Target, a probable Fe(2+)-trafficking protein from Gammaproteobacteria: MSKIFCKKYQTELDALNIAPVPGEKGQYIKDNYSAKAWSDWLDLQTMLINENQLDLSNKENRKWLNDQMEKYLNNSDYQKPSGYIPQ

Starting design, an 83-residue minibinder: GDEDEEDDAEEAAEMLQFFLNYLQSLMSKKGVDFKAKISKKDDGDKTEFIVEFKSDSERLKRIVKKFIKILEKEFGVKIRLIQ

Predicted starting complex, target first:
């Protein structure tokens, strides 16, 4: 198990074993963010999908989710669902 | 290859990744894990995505297989599933 300096949490945490999405974006995430940061994002994404009833077949919804992901990972303003408790 | 074919394959892979991520979050809340990996393979005229999906749940394997078949038909692409 390898460690990586996680840009989101600004500390060394367990690295992702595989890129979490395909392509250059996936490699960038794997190189710069921890498994914990990605897992926390997936939990947030699920809440966003459910609260906003997002249809994932709609490209605009996927673009919006990707934008929220970038803001979340960079600790910028992102939409927080009801009951979301960040770690 | 044709830009339209590559764009369709990339979009199908993106939808599949969103689906798998959503499924992972839901299943982890139930204490059920699976392993999934999407990789890209460029072979001559076609971009092919390979999906490795490992789970002890036959139901999850069936759900993933059905979703992949829908994507193949909707986008006219080939997605190789390894379980």
């Amino acid at each position: 198990m390898s460690k990586i300096f996680c840009k989101k949490y600004q500390t060394e945490l367990d690295a992702l074993n595989i890129a979490p999405v395909p392509g250059e974006k996936g490699q960038y995430i794997k190189d710069n963010y921890s498994a914990k940061a990605w897992s926390d994002w997936l939990d947030l994404q699920t809440m966003l999908i459910n609260e906003n009833q997002l249809d994932l077949s709609n490209k605009e919804n996927r673009k919006w989710l990707n934008d929220q992901m970038e803001k979340y990972l960079n600790n910028s303003d992102y939409q927080k669902p009801s009951g979301y408790i960040p770690q | 290859g044709d830009e339209d074919e590559e764009d369709d394959a990339e979009e199908a892979a993106e939808m599949l990744q969103f689906f798998l991520n959503y499924l992972q979050s839901l299943m982890s809340k139930k204490g059920v894990d699976f392993k999934a990996k999407i990789s890209k393979k460029d072979d001559g005229d076609k971009t092919e995505f390979i999906v490795e999906f490992k789970s002890d749940s036959e139901r999850l394997k069936r759900i993933v297989k059905k979703f992949i078949k829908i994507l193949e038909k909707e986008f006219g692409v080939k997605i190789r599933l390894i379980q």

The binder begins with its first helix lying across the target. At one end of the site, the target's Arg62 meets binder glutamates. The middle offers hydrophobic side chains, including Leu42, Ile49, Leu56 and Leu65, and the far end has polar Asp43 and Thr46. A target loop of Pro20, Val21 and Pro22 runs alongside. Every structure and every effect on binding described here is computed, not measured.

Trial 1. What happens if the binder's first helix takes four mutations: glutamate 11 to histidine, glutamate 14 to aspartate, phenylalanine 19 to glutamate and tyrosine 22 to asparagine?

Result: The set is predicted to be strongly deleterious, with no reliable placement on the target. In the starting design, both glutamates form salt bridges with Arg62, Phe19 grazes Leu56, and Tyr22 rests on Thr46, Ile49 and Asn50. Losing two rings and putting a charge near Leu56 may hurt, but no single mutation can be blamed.

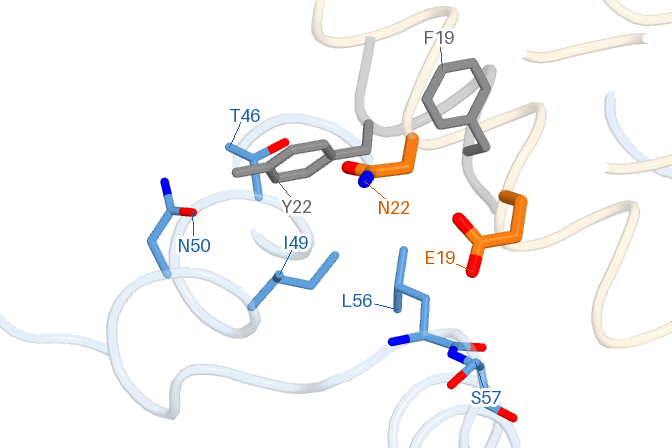
Tyrosine 22 to asparagine and phenylalanine 19 to glutamate, overlaid on the earlier pose near target Ile49, Asn50 and Leu56, with old side chains gray, new ones orange and target residues blue. Only one of the repeated predictions is pictured each time, with dashes for its possible hydrogen bonds; a bond that most other predictions lack is treated as absent in the text.

Trial 2. How does asparagine 21 to glutamine fare, in the same helix?

Result: It is computed to be favorable and becomes the working design. Like the asparagine, Gln21 lies against the target's Leu42, but it adds a hydrogen bond to Gln45, probably because the extra methylene extends its reach. The binder's Gln17 meanwhile loses touch with Pro22.

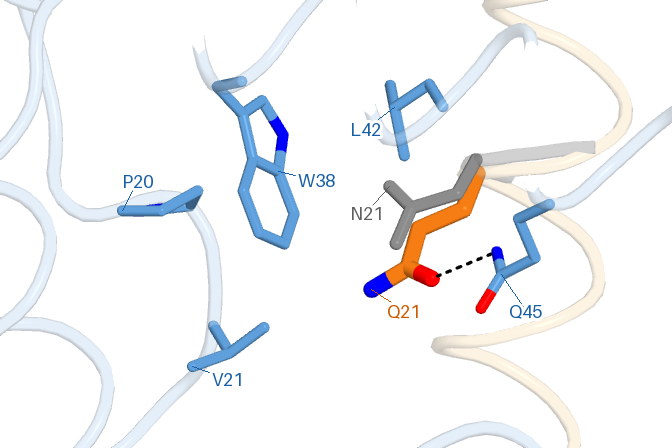
Asparagine 21 to glutamine, beside target Leu42 and Gln45.

Trial 3. What does glutamate 14 to aspartate do alone?

Result: The mutation is predicted to be neutral and is not kept. Asp14 preserves both the packing and the salt bridge with the target's Arg62, suggesting that either length of acid will serve.

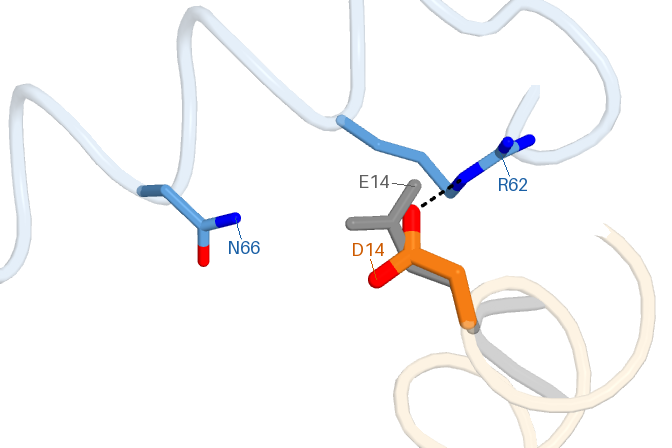
Glutamate 14 to aspartate, with target Arg62 and Asn66.

Trial 4. And glutamate 11 to aspartate, one turn earlier?

Result: This too is predicted to be neutral, so Glu11 stays. Asp11 no longer packs against the target's Arg62 but still pairs with its charge, which seems to be enough.

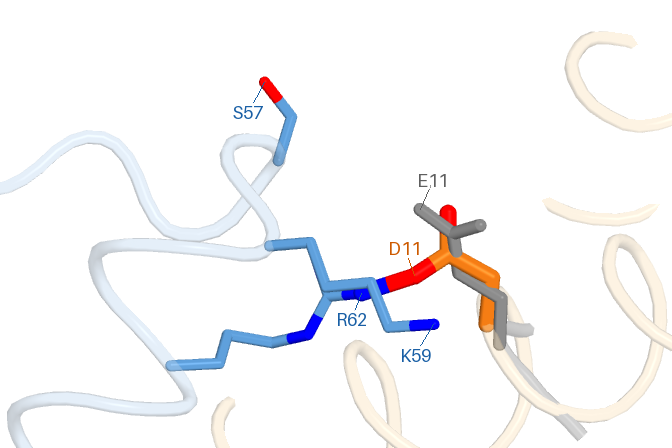
Glutamate 11 to aspartate, near target Lys59 and Arg62.

Trial 5. What follows from phenylalanine 18 to leucine, midway along the first helix?

Result: The change is computed to be unfavorable, and Phe18 remains. The ring touches the target's Gln45, Leu56, Arg62 and Leu65, whereas leucine reaches only Leu56 and Arg62. A broad, flat side chain probably fits this hollow better.

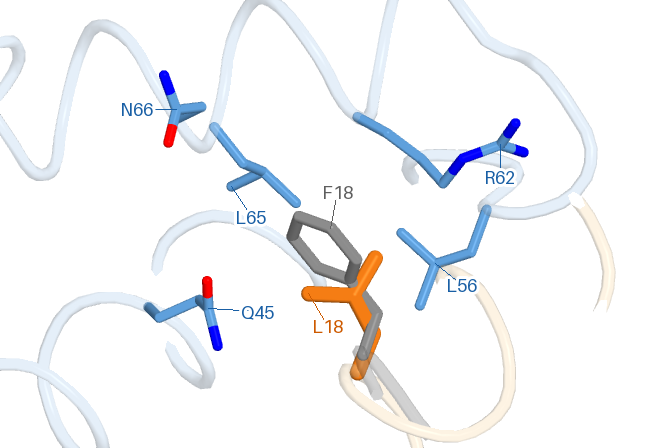
Phenylalanine 18 to leucine, among target Gln45, Leu56, Arg62 and Leu65.

Trial 6. How does the working design respond to glutamine 21 to tyrosine?

Result: A strongly deleterious effect is predicted, with no dependable pose, so Gln21 stays. The flexible glutamine lies on the target's Leu42 and hydrogen bonds to Gln45. A rigid, bulky ring may be unable to do either without crowding the surface.

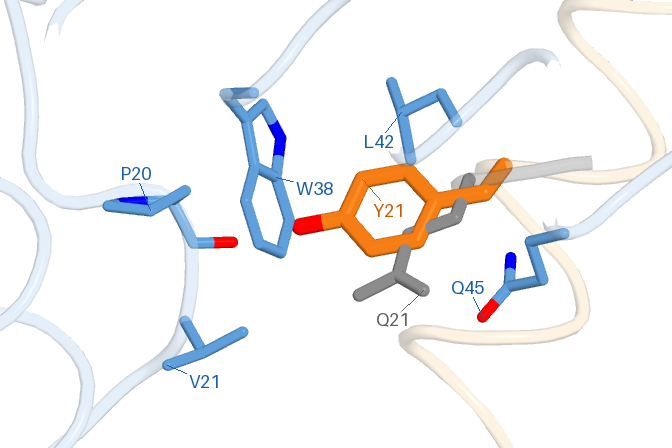
Glutamine 21 to tyrosine, near target Trp38, Leu42 and Gln45.

Trial 7. What about glutamate 11 to threonine, phenylalanine 18 to valine and tyrosine 22 to phenylalanine, with lysine 37 to arginine in the first strand?

Result: Together they are computed to be highly unfavorable and are dropped. No trustworthy complex emerges. The set removes an acid paired with the target's Arg62, the ring reaching Leu65 and the hydroxyl bonded to Asn50, and any of these losses could matter. The binder's Lys37 has no lasting target contact to lose.

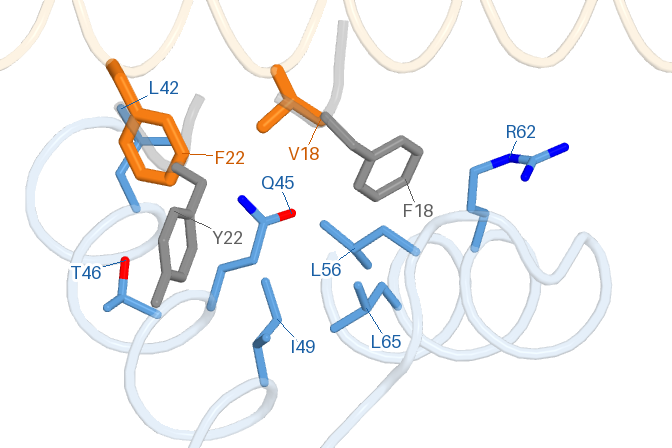
Phenylalanine 18 to valine and tyrosine 22 to phenylalanine, with target Thr46, Ile49, Leu56 and Leu65.

Trial 8. What comes of combining glutamine 17 to isoleucine, phenylalanine 18 to tryptophan, glutamine 21 to isoleucine and tyrosine 22 to leucine?

Result: This combination is predicted to be severely deleterious and is set aside, with its binding mode unresolved. Gln17's contact with the target's Val21 might suit isoleucine, but the side-chain hydrogen bonds from Gln21 to Gln45 and from Tyr22 to Asn50 become impossible. Tryptophan may also overfill the space by Leu65, though the individual effects cannot be separated.

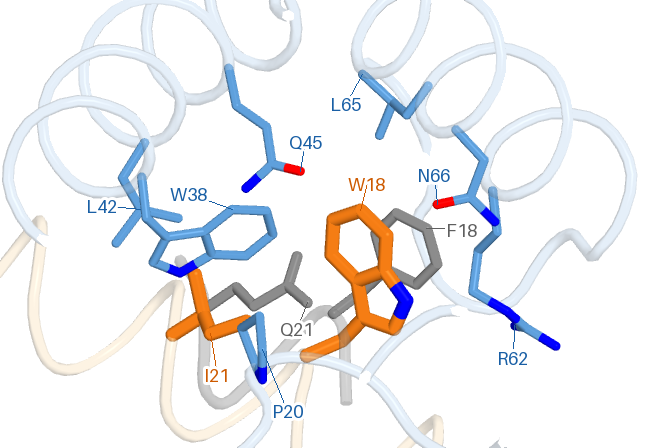
Phenylalanine 18 to tryptophan and glutamine 21 to isoleucine, near target Leu42, Gln45 and Leu65.

Trial 9. How do methionine 15 to glycine and serine 25 to asparagine act together in the first helix?

Result: The pair is predicted to be beneficial, and both enter the working design. Asn25 keeps serine's packing on the target's Leu42 and its hydrogen bonds to Asp43 and Thr46, and adds one to the Leu42 backbone. Met15 lies on Ser57 and Arg62, while Gly15 only brushes Leu56 and Arg62.

The helix appears to resettle: the binder's Phe19 and Tyr22 now press on Leu56 and the Glu11 backbone bonds to Arg62, while Gln17, Phe18 and Gln24 leave Val21, Gln45 and Leu42, respectively. The gain could come from the new amide, the space freed by glycine, or both.

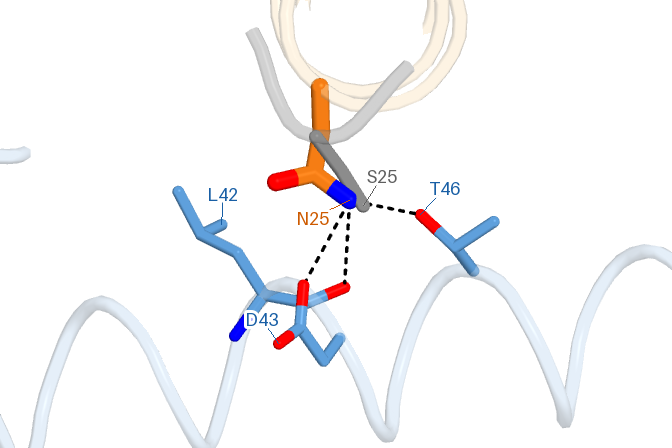
Serine 25 to asparagine, with target Leu42, Asp43 and Thr46.

Trial 10. What is the effect of phenylalanine 19 to leucine?

Result: It is computed to be unfavorable, so Phe19 is retained. Both side chains touch the target's Leu56, but with leucine the binder's Gln21 loses its hydrogen bond to Gln45. The larger ring may help hold the helix in position.

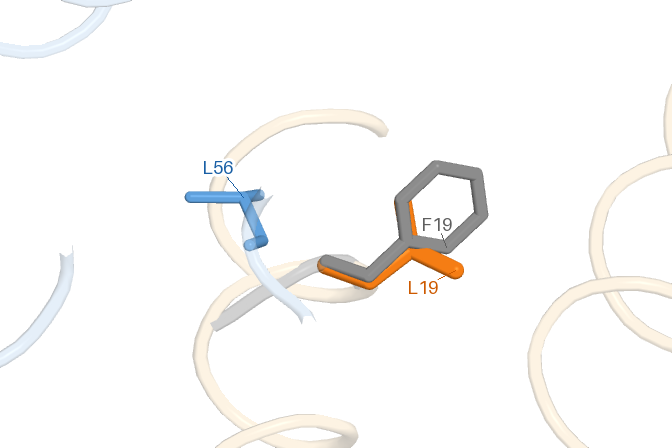
Phenylalanine 19 to leucine, next to target Leu56.

Trial 11. What does phenylalanine 75 to tyrosine do in the binder's second helix?

Result: Predicted to be beneficial, it joins the working design. Phe75 scarcely reaches the target's Ser57, whereas Tyr75 hydrogen bonds to the Ser57 backbone and to Arg62. The added hydroxyl seems to suit this polar edge, outweighing the loss of a salt bridge between the binder's Glu11 and the target's Lys59.

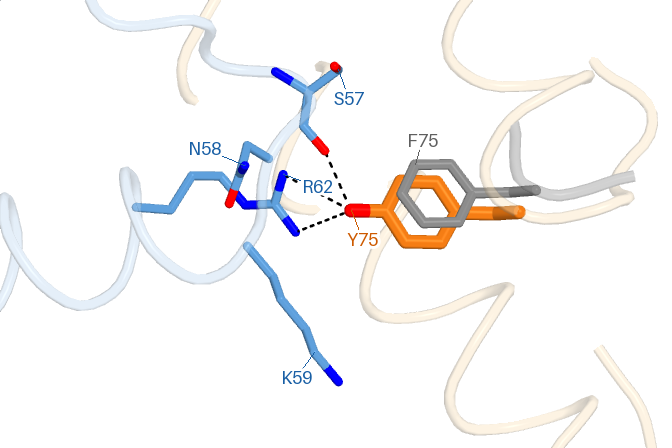
Phenylalanine 75 to tyrosine, near target Ser57 and Arg62.

Trial 12. How does phenylalanine 18 to leucine fare in the present working design?

Result: Again it is computed to be unfavorable and is not kept. Leu18 matches the ring's contacts with the target's Leu56, Arg62 and Leu65 and adds Gln45. The binder's Gln17 and Gln21 gain hydrogen bonds to the Pro20 backbone, and its Ile70 meets Ser57. However, the binder's Glu11 loses its hold on Lys59 and Arg62, so leucine may seat the helix less well despite the new contacts.

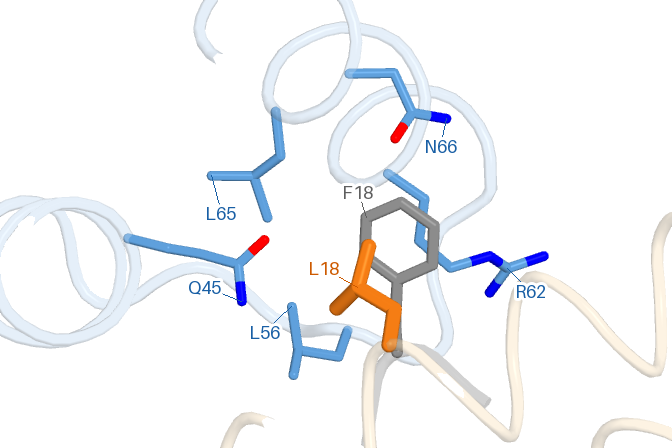
Phenylalanine 18 to leucine, with target Gln45, Leu56, Arg62 and Leu65.

Trial 13. What if glutamate 11 to isoleucine, phenylalanine 18 to leucine and phenylalanine 19 to tryptophan accompany phenylalanine 67 to aspartate in the second helix?

Result: The prediction is strongly deleterious, with no credible docking, and the working design stands. Ile11 cannot form a salt bridge with the target's Arg62, and all three phenylalanines touching Leu56 are replaced, one by an acid. Leu18 is already computed to be unfavorable alone, and the others' shares are unknown.

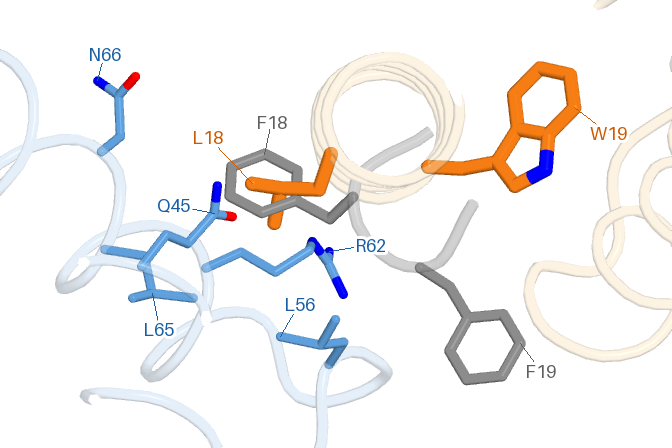
Phenylalanine 18 to leucine and phenylalanine 19 to tryptophan, around target Leu56 and Arg62.

Trial 14. Does glutamine 17 to phenylalanine make a difference?

Result: It is predicted to be neutral and is not adopted. Gln17 touches the target's Pro22, and the ring covers Val21 as well. The contacts do not explain why this extra packing brings no clear gain.

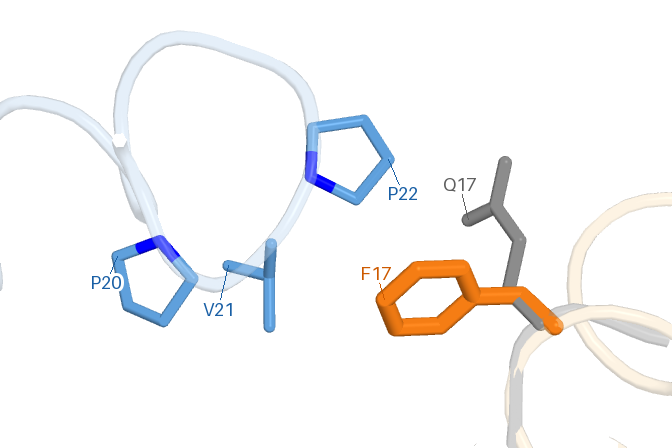
Glutamine 17 to phenylalanine, by target Val21 and Pro22.

Trial 15. What happens with phenylalanine 18 to aspartate plus glutamine 21 to phenylalanine?

Result: The pair is computed to be very unfavorable and is discarded, with no convincing pose. Asp18 would bring a charge near the target's Leu56 and Leu65, while Phe21 cannot hydrogen bond to Gln45. Either could be responsible, as both echo earlier losses at these positions.

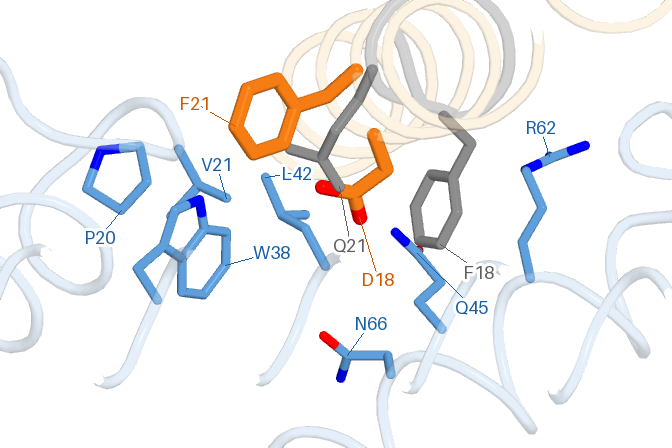
Phenylalanine 18 to aspartate and glutamine 21 to phenylalanine, near target Leu42, Gln45 and Arg62.

Trial 16. What results from alanine 13 to phenylalanine and glutamine 17 to phenylalanine in the first helix, with isoleucine 70 to lysine and leucine 71 to isoleucine in the second?

Result: The set is predicted to be beneficial, and all four are kept. Phe13 reaches the target's Pro22, where alanine has no steady contact, and Phe17 extends from Pro22 to Val21. Whereas Ile70 only skims Ser57, Lys70 packs against it and forms a salt bridge with the target's Asp55. Ile71 keeps leucine's contact with Ser57. Since Phe17 alone is neutral, the gain probably needs at least one of the other mutations.

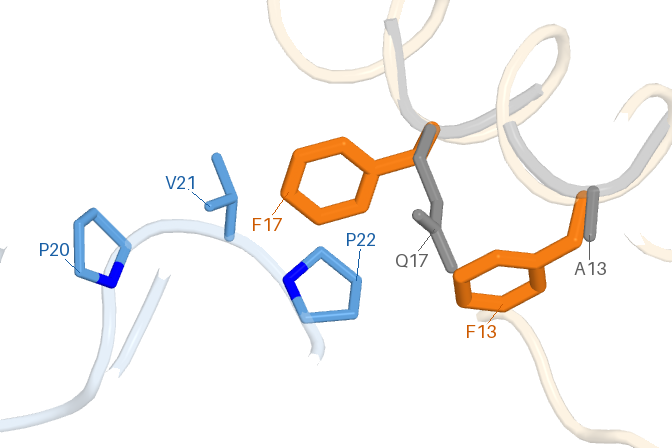
Alanine 13 to phenylalanine and glutamine 17 to phenylalanine, against target Pro20, Val21 and Pro22.

That design is the best overall, with a confidently modelled interface and predicted binding far better than at the start: GDEDEEDDAEEAFEGLFFFLQYLQNLMSKKGVDFKAKISKKDDGDKTEFIVEFKSDSERLKRIVKKFIKKIEKEYGVKIRLIQ

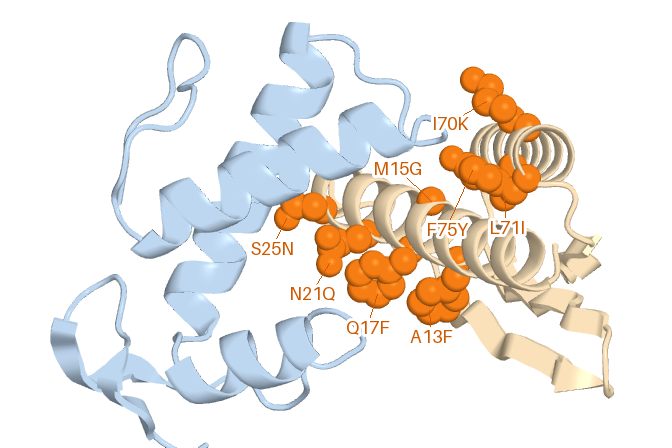
The whole final complex, with the target pale blue, the binder pale orange and side chains that differ from the start as orange spheres.

For this target, the predictions favor phenylalanine at binder positions 18 and 19, against the hydrophobic patch around Leu56. Tyr22 and Phe67 share that patch, though neither is tested alone. Acids at 11 and 14 pair with the target's Arg62, and either tolerates shortening. Polar groups suit the edges: glutamine at 21, which ends up on Leu42 and bonded to the Pro20 backbone, and tyrosine at 75, bonded to Ser57 and Arg62.

Favored only in combination are Gly15 with Asn25, and the set that places rings at 13 and 17 on the proline loop, Lys70 by Asp55 and Ile71 by Ser57. The predictions argue against leucine at 18 or 19, a bulky ring at 21, and replacing several central aromatic or hydrogen-bonding side chains at once.